A nanobody against a GNAT family acetyltransferase

The target, an acetyltransferase (GNAT) family protein from Bacteroidota, possibly one domain of it: MKIDICNKEDIKAIVDGLNAYNLEKVSALSSIWTPLEFNIKNNNDVVVGGVLAGINYWNGLEIKILWVEENYRQQGFGSALLSHLEHEAKI

The starting nanobody, numbered sequentially along the chain: EVQLVESGGGLVQPGGSLRLSCAASGSLSDFFYMAWYRQAPGKGRELVAGIYSDGRTEYADSVKGRFTISRDNAKNTLYLQMNSLRPEDTAVYYCAFLKDPPGTRTILLYWGQGTLVTVSS

Predicted complex (target, then binder):
């Protein structure tokens, strides 16, 4: 009789199987990280900002980076962008 | 491409009223946010009023109760009704629209060229 030592791939398969079983038994949200990433461009096709965000496991919006060119900062665009991203996250 | 044209500015006495218009070359339903900004001489540009696609509005504290933002989707026009005008309301007023075109990773920000409002006795 030969007893083999589990390798990394065997351990991952066991953990993945347990996670799949648990998700089936607990009606958990199946959400995985869903990227929401865009550039912001003005009338002249110039990039003036960008968003690096996503929808997490809890179906919540996480903003990693929201960058706006200095001349556009503190002009209320942050709230409008946040509201729009929250709407996109509910799709 | 969307073009925005402001109109309705002018000279008015303190306590007076003006209505600004921002005519868009495209449908207003394409934008998730539409707003009025102003810039006084030597000052930075500031938000005056904004309206979201769902109809929610927001106002700068300095204009609450005096200004009203509205839209007419049939005319593709955004409005700013300005009442009880004060000398500190003197500025160039700009409209700005935000659009998220389907199937792209780019949010588009459109600005008008501005209309001057002068409040002076």
């Amino acid at each position: 009789m030969k007893i083999d030592i589990c390798n990394k791939e065997d351990i991952k398969a066991i953990v993945d199987g347990l996670n799949a079983y648990n998700l089936e038994k607990v009606s958990a949200l199946s959400s995985i990280w869903t990227p929401l990433e865009f550039n912001i461009k003005n009338n002249n096709d110039v990039v003036v900002g960008g968003v690096l965000a996503g929808i997490n496991y809890w179906n919540g919006l996480e903003i990693k980076i929201l960058w706006v060119e200095e001349n556009y900062r503190q002009q209320g665009f942050g709230s409008a962008l946040l509201s729009h991203l929250e709407h996109e996250a509910k799709i | 491409e969307v073009q925005l044209v402001e109109s309705g500015g002018g000279l008015v006495q303190p306590g007076g009223s003006l209505r600004l218009s921002c005519a868009a070359s495209g449908s207003l339903s394409d934008f998730f946010y539409m707003a009025w900004y102003r810039q006084a001489p030597g000052k930075g540009r500031e938000l005056v009023a904004g309206i979201y696609s769902d109809g929610r509005t927001e106002y700068a504290d300095s204009v609450k109760g005096r200004f009203t933002i509205s839209r007419d989707n049939a005319k593709n026009t955004l409005y700013l009704q300005m009442n009880s005008l004060r000398p500190e309301d003197t500025a160039v007023y700009y409209c700005a629209f935000l659009k998220d075109p389907p199937g792209t990773r780019t949010i588009l920000l459109y600005w008008g060229q501005g209309t001057l409002v002068t409040v002076s006795s």

Every structure and binding outcome here comes from prediction, and nothing has been measured.

1. The first variant is S53R/D100F. The binder's S53, in CDR2, has no steady contact, while D100, in CDR3, hydrogen-bonds to target H84 and lies near the like-charged E88. The pair is predicted to weaken binding, and the starting design remains the incumbent. No reliable pose emerges, so it is unclear whether either larger side chain is responsible or only the two together.

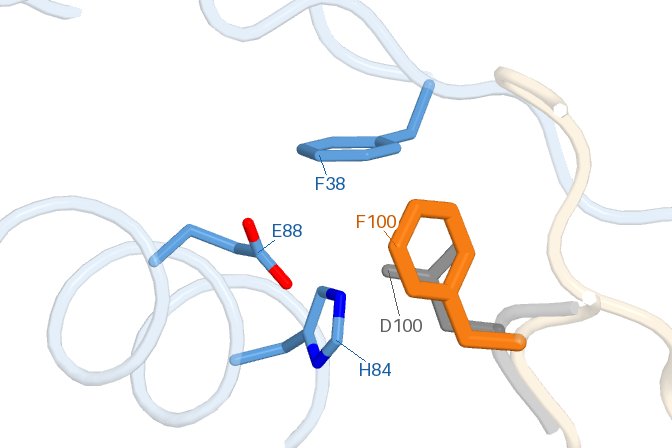
D100F beside target F38, H84 and E88, with the old side chain gray, the new one orange and target residues blue. Only one of the repeated predictions is pictured each time, with dashes for its possible hydrogen bonds; the text follows the consensus of the predictions, so the two can differ.

2. R105L/L109W alters two CDR3 residues that pair with the target's backbone: R105 with N39, and L109 with K41 and N43. L109 also rests on target Y72 and F77. This variant is far inferior by the score and cannot be placed with confidence. Tryptophan may be too bulky for the leucine's site, although the lost arginine could also matter.

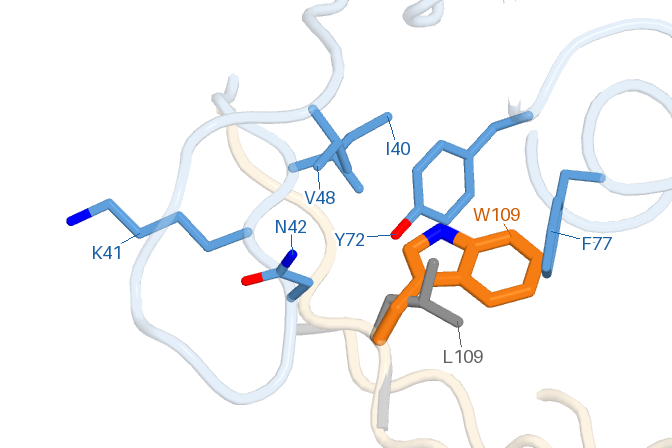
L109W, overlaid on the incumbent's pose, among target I40, K41, Y72 and F77.

3. D100L/Y110S replaces the aspartate bonded to target H84 and the CDR3 tyrosine lying against target N43. Binding is predicted to weaken, and the pose is uncertain. Leucine removes a charge close to the target's E88, but any benefit may be outweighed by losing the hydrogen bond or the tyrosine's contact.

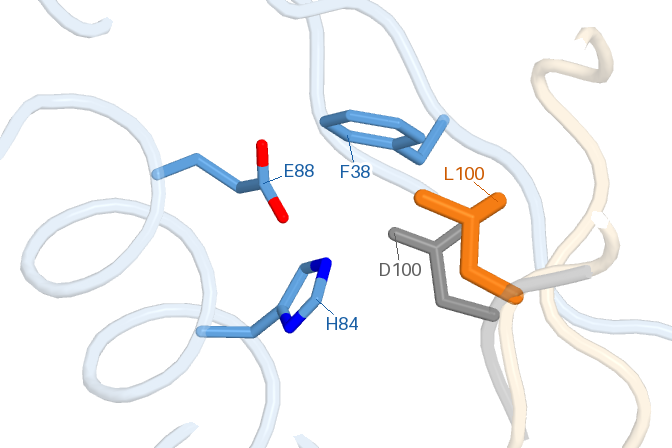
D100L near target F38, H84 and E88.

4. Y52F/D100I pairs another replacement of that aspartate with removal of the hydroxyl from the binder's Y52, which lies on A80 and S83 of a target helix. By the score the variant is inferior, and it has no dependable pose. Simply making these two positions more hydrophobic does not appear to be enough.

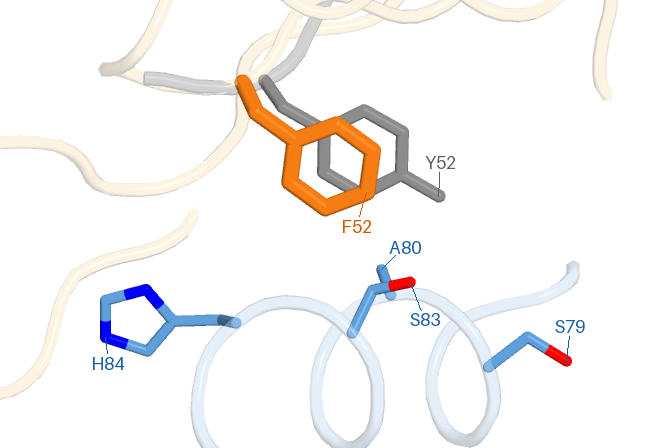
Y52F beside target S79, A80, S83 and H84.

5. In R56L/L109H, the changes fall on a CDR2 arginine that hydrogen-bonds to target S83 and on the leucine against target Y72 and F77. The predicted result is much weaker binding, with no convincing placement. Each change plausibly has a cost: leucine cannot make the arginine's bond, and histidine brings polarity to a largely hydrophobic contact.

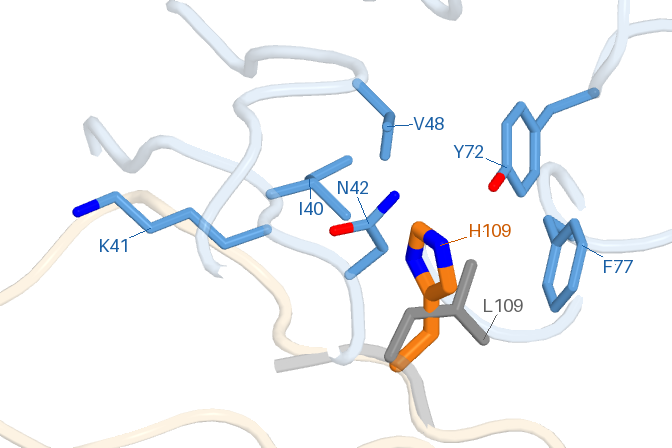
L109H, overlaid on the incumbent's pose, near target I40, K41, Y72 and F77.

6. A96S/I107S/L108R lies within CDR3. A96 makes no steady contact and L108 only brushes target K41, whereas I107 sits against target F38, I40 and L81 and forms backbone hydrogen bonds with N39 and K41. The variant proves far inferior by the score, and its pose is unresolved. Trading the isoleucine for a small polar residue is the likeliest cause, though an arginine near the target's lysine may contribute.

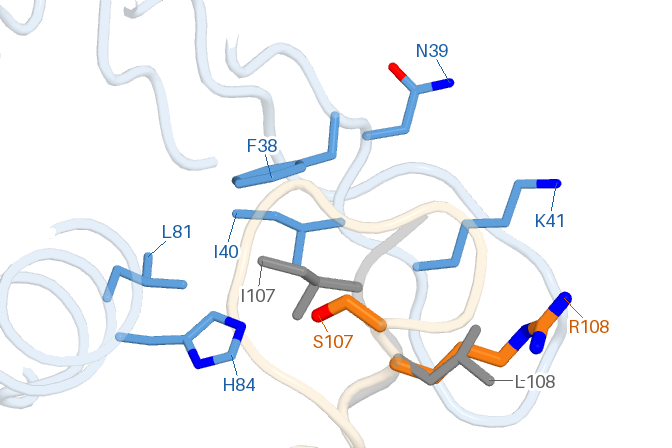
I107S and L108R, overlaid on the incumbent's pose, with target F38, N39, I40, K41 and L81.

7. F32V/S53R shrinks the CDR1 phenylalanine that rests on target H84 and lengthens the CDR2 serine that has no steady partner. These changes are predicted to strengthen binding, and the variant becomes the incumbent. V32 keeps the H84 contact, and R53 just reaches target H84 and H87. The binder's Y33, Y52 and L98 gain contacts with target G76, S79 and I40, respectively. Meanwhile I107 leaves target F38 and L81, and L109 loses its backbone bond to target N43. The smaller valine may let the nanobody settle differently on the helix, but neither change is tested alone.

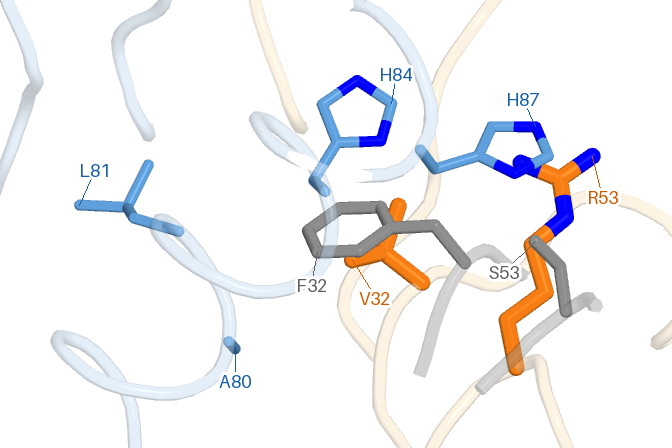
F32V and S53R near target A80, L81, H84 and H87.

8. Y33F/I107F puts phenylalanine at two sites. The binder's Y33 covers target G76 and A80, and I107 now touches target I40 and H84 while keeping its backbone bonds. A large loss of binding is predicted, and no trustworthy pose is found. Position 33 gives up only a hydroxyl, so the more likely difficulty is fitting a ring into the isoleucine's space between the target's strand and helix.

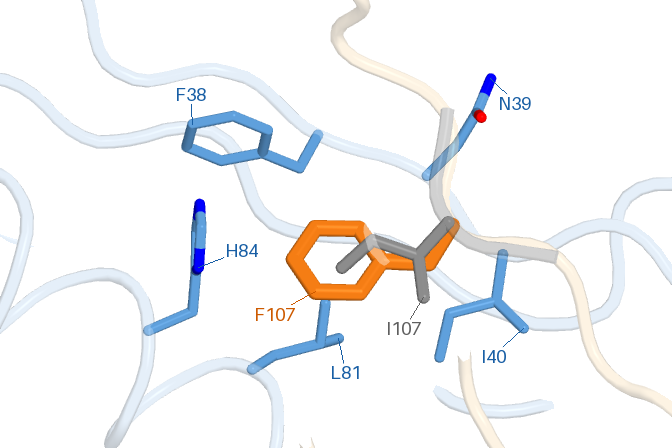
I107F among target F38, N39, I40, L81 and H84.

9. Y33N/L109N/Y110N introduces asparagine in place of the tyrosine on target G76 and A80, the leucine on target Y72 and F77, and the tyrosine that now grazes target N43. The score places this variant far below the incumbent, and its binding mode is undetermined. Small polar amides are probably poor substitutes for so much nonpolar surface.

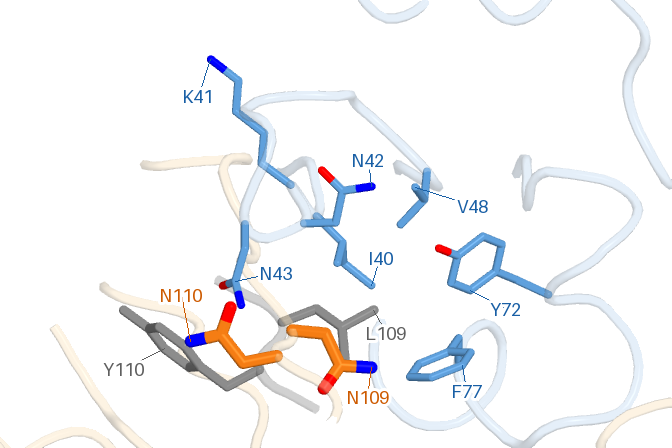
L109N and Y110N, overlaid on the incumbent's pose, near target K41, N43, Y72 and F77.

10. Y52H/D100F changes the tyrosine lying across target S79, A80 and S83, along with the aspartate that touches target H84 close to E88. The variant is superior by the score, and both changes are carried forward. H52 keeps the contact with S79, while F100 lies against target F38 and H84. The phenylalanine plausibly adds aromatic packing and relieves repulsion from E88. Yet S53R/D100F is inferior in variant 1, so any benefit seems to depend on having V32, H52 or both.

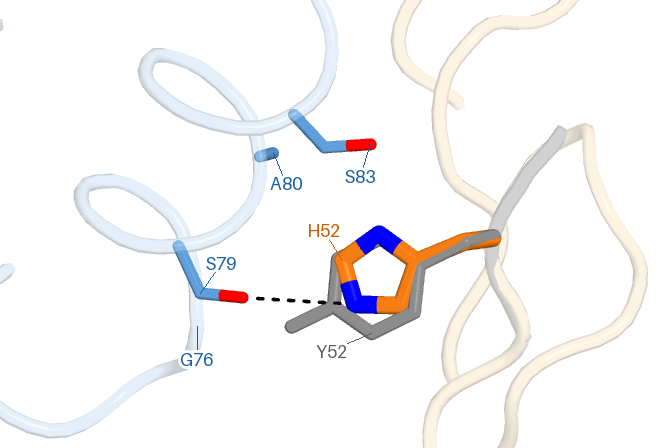
Y52H beside target G76, S79, A80 and S83.

11. L28I/D30G/G103R changes two CDR1 residues and one in CDR3, none in steady contact with the target. It is predicted to bind more weakly than the incumbent. The new residues make no steady contacts either, so the interface offers no explanation. An effect on loop shape or flexibility is possible.

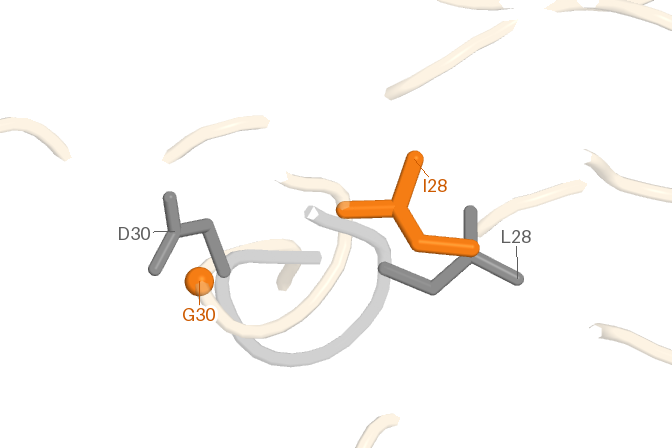
L28I and D30G, with no target residue close enough to be drawn.

12. D30G/G103R repeats two of those changes, both away from the target, and leaves the binder's L28 in place. This variant is also inferior by the score, so L28I is not needed for the decline. Neither new residue engages the target, but L109 loses its contact with target Y72. Glycine at 30 might loosen CDR1, although the two changes are not separated here.

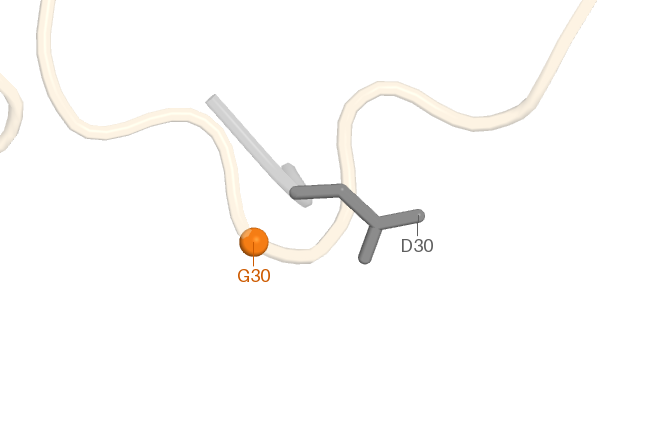
D30G, which has no target residue near enough to show.

13. Y33F/P101E/G103R removes the hydroxyl from the ring on target G76 and A80 and places charges at two CDR3 positions without steady contacts. The combination is predicted to strengthen binding and becomes the incumbent. F33 covers the same target residues, and E101 and R103 remain without partners. Elsewhere, the binder's R56 gains a salt bridge to target E86, and R105 moves its salt bridge from target E37 to E88 while bonding to the E37 backbone. L98 loses target I40, and I107 loses target H84. Replacing proline and glycine may reshape CDR3, but no single change can be credited. The result does point to I107F in variant 8 and D30G in variants 11 and 12 as the likelier liabilities.

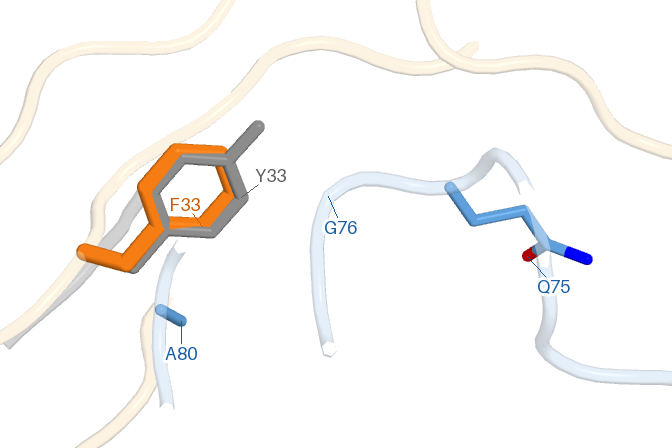
Y33F next to target Q75, G76 and A80.

14. H52Y/R53S restores two starting residues in CDR2. In the incumbent, H52 touches target S79 and S83, and R53 lies against target H87 and hydrogen-bonds to it. The reversal is inferior by the score. Y52 contacts target S79 and A80, S53 bonds to target S83, and L109 regains target Y72. However, the binder loses the salt bridge from R56 to target E86, the hydrogen bond from E58 to target S79 and the backbone bond from R105 to target N39. Histidine and arginine together appear to support a wider polar network.

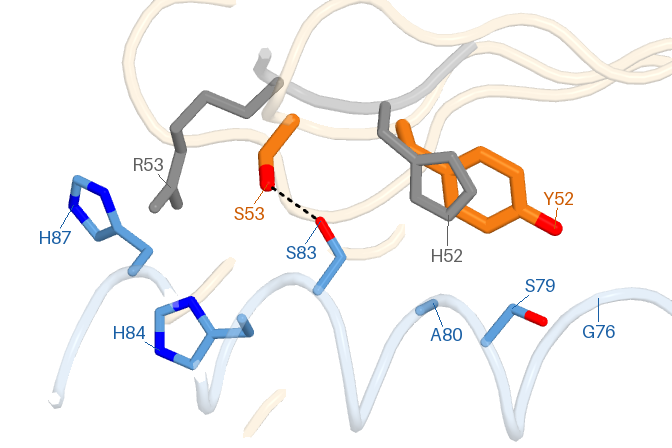
H52Y and R53S alongside target S79, A80, S83, H84 and H87.

15. F33Y/L108G returns the hydroxyl to the ring over target G76 and A80 and removes a CDR3 side chain that only skims target K41. Weaker binding is predicted. Both positions keep their contacts, and L98, I107 and L109 recover target I40, H84 and Y72, respectively. Against that, R105 loses its hydrogen bonds to the backbone of target E37 and N39, and T106 loses its bond to N39. A flexible glycine may unsettle the pairing of CDR3 with the target strand, though the hydroxyl could share the blame.

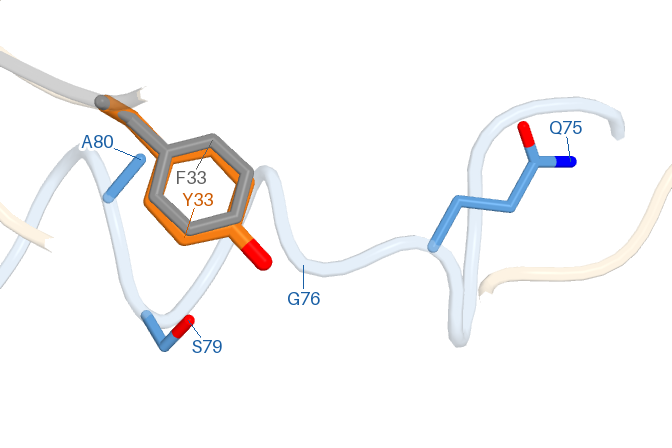
F33Y next to target Q75, G76, S79 and A80.

16. F100Y/L109R adds a hydroxyl to the ring against target F38 and H84 and puts a charge in place of the leucine on target F77. The variant is far inferior by the score, with no credible pose. Arginine at a hydrophobic contact is the stronger suspect, since every variant that replaces L109 fares much worse. The effect of tyrosine at 100 remains unknown.

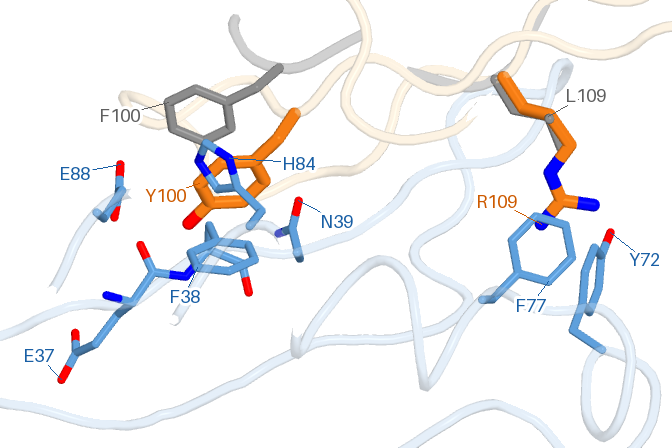
F100Y and L109R, overlaid on the incumbent's pose, with target F38, Y72, F77, H84 and E88.

17. V32N/R56N substitutes asparagine for the valine on target H84 and for the arginine paired with target E86. Binding is predicted to weaken greatly, and the nanobody cannot be positioned reliably. Asparagine is more polar than valine and lacks arginine's reach and charge, so both contacts may suffer.

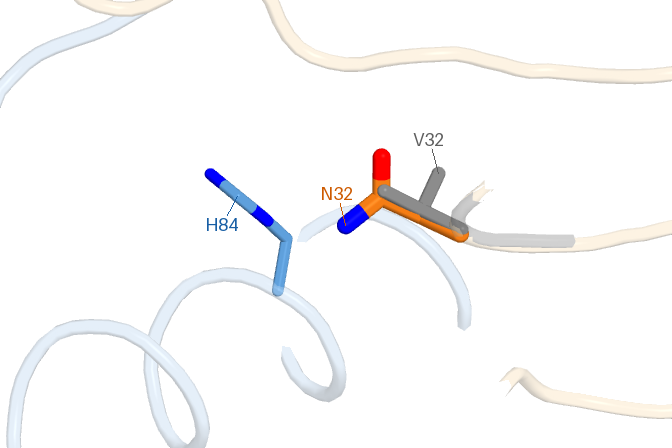
V32N, overlaid on the incumbent's pose, beside target H84.

The best design overall is variant 13, which carries F32V/Y33F/Y52H/S53R/D100F/P101E/G103R. It is far superior to the start by the score, and its interface is predicted with confidence.

Its sequence: EVQLVESGGGLVQPGGSLRLSCAASGSLSDFVFMAWYRQAPGKGRELVAGIHRDGRTEYADSVKGRFTISRDNAKNTLYLQMNSLRPEDTAVYYCAFLKFEPRTRTILLYWGQGTLVTVSS

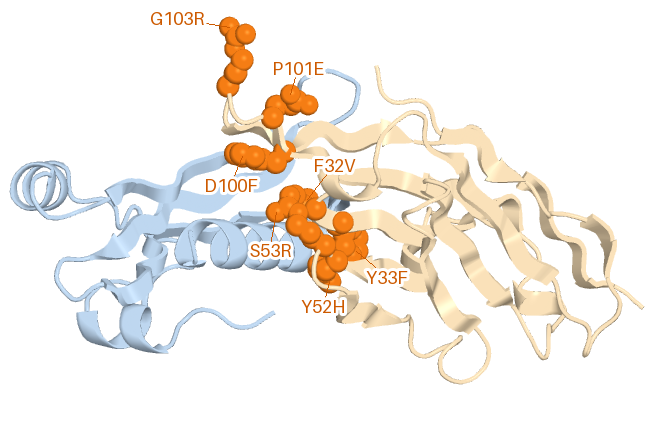
The whole final complex, with the target pale blue, the binder pale orange and the side chains that differ from the start as orange spheres.

The predictions favor a binder that pairs CDR3 with the target's strand while covering the neighboring helix. Binder residues 105 to 107 bond to the strand at E37, N39 and K41. Medium-sized aliphatic side chains suit binder positions 107, against target F38 and I40, and 109, which joins L98 on target F77. Framework Y37 and L47 meet target Q75.

Along the helix, the favored combination is valine at 32 and phenylalanine at 100 on target H84, phenylalanine at 33 over target G76 and A80, and histidine at 52 on target S79 and S83. Around these, binder arginines at 53, 56 and 105 reach target H87, E86 and E88, respectively, and the binder's E58 bonds to target S79.

The predictions argue against bulky aromatic or polar replacements at 107 and 109, against losing the arginine at 56, and, more tentatively, against glycine at 30 or 108. Because every variant combines changes, these preferences are best applied together: phenylalanine at 33 or 100 and arginine at 53 or 103 each appear in both superior and inferior variants.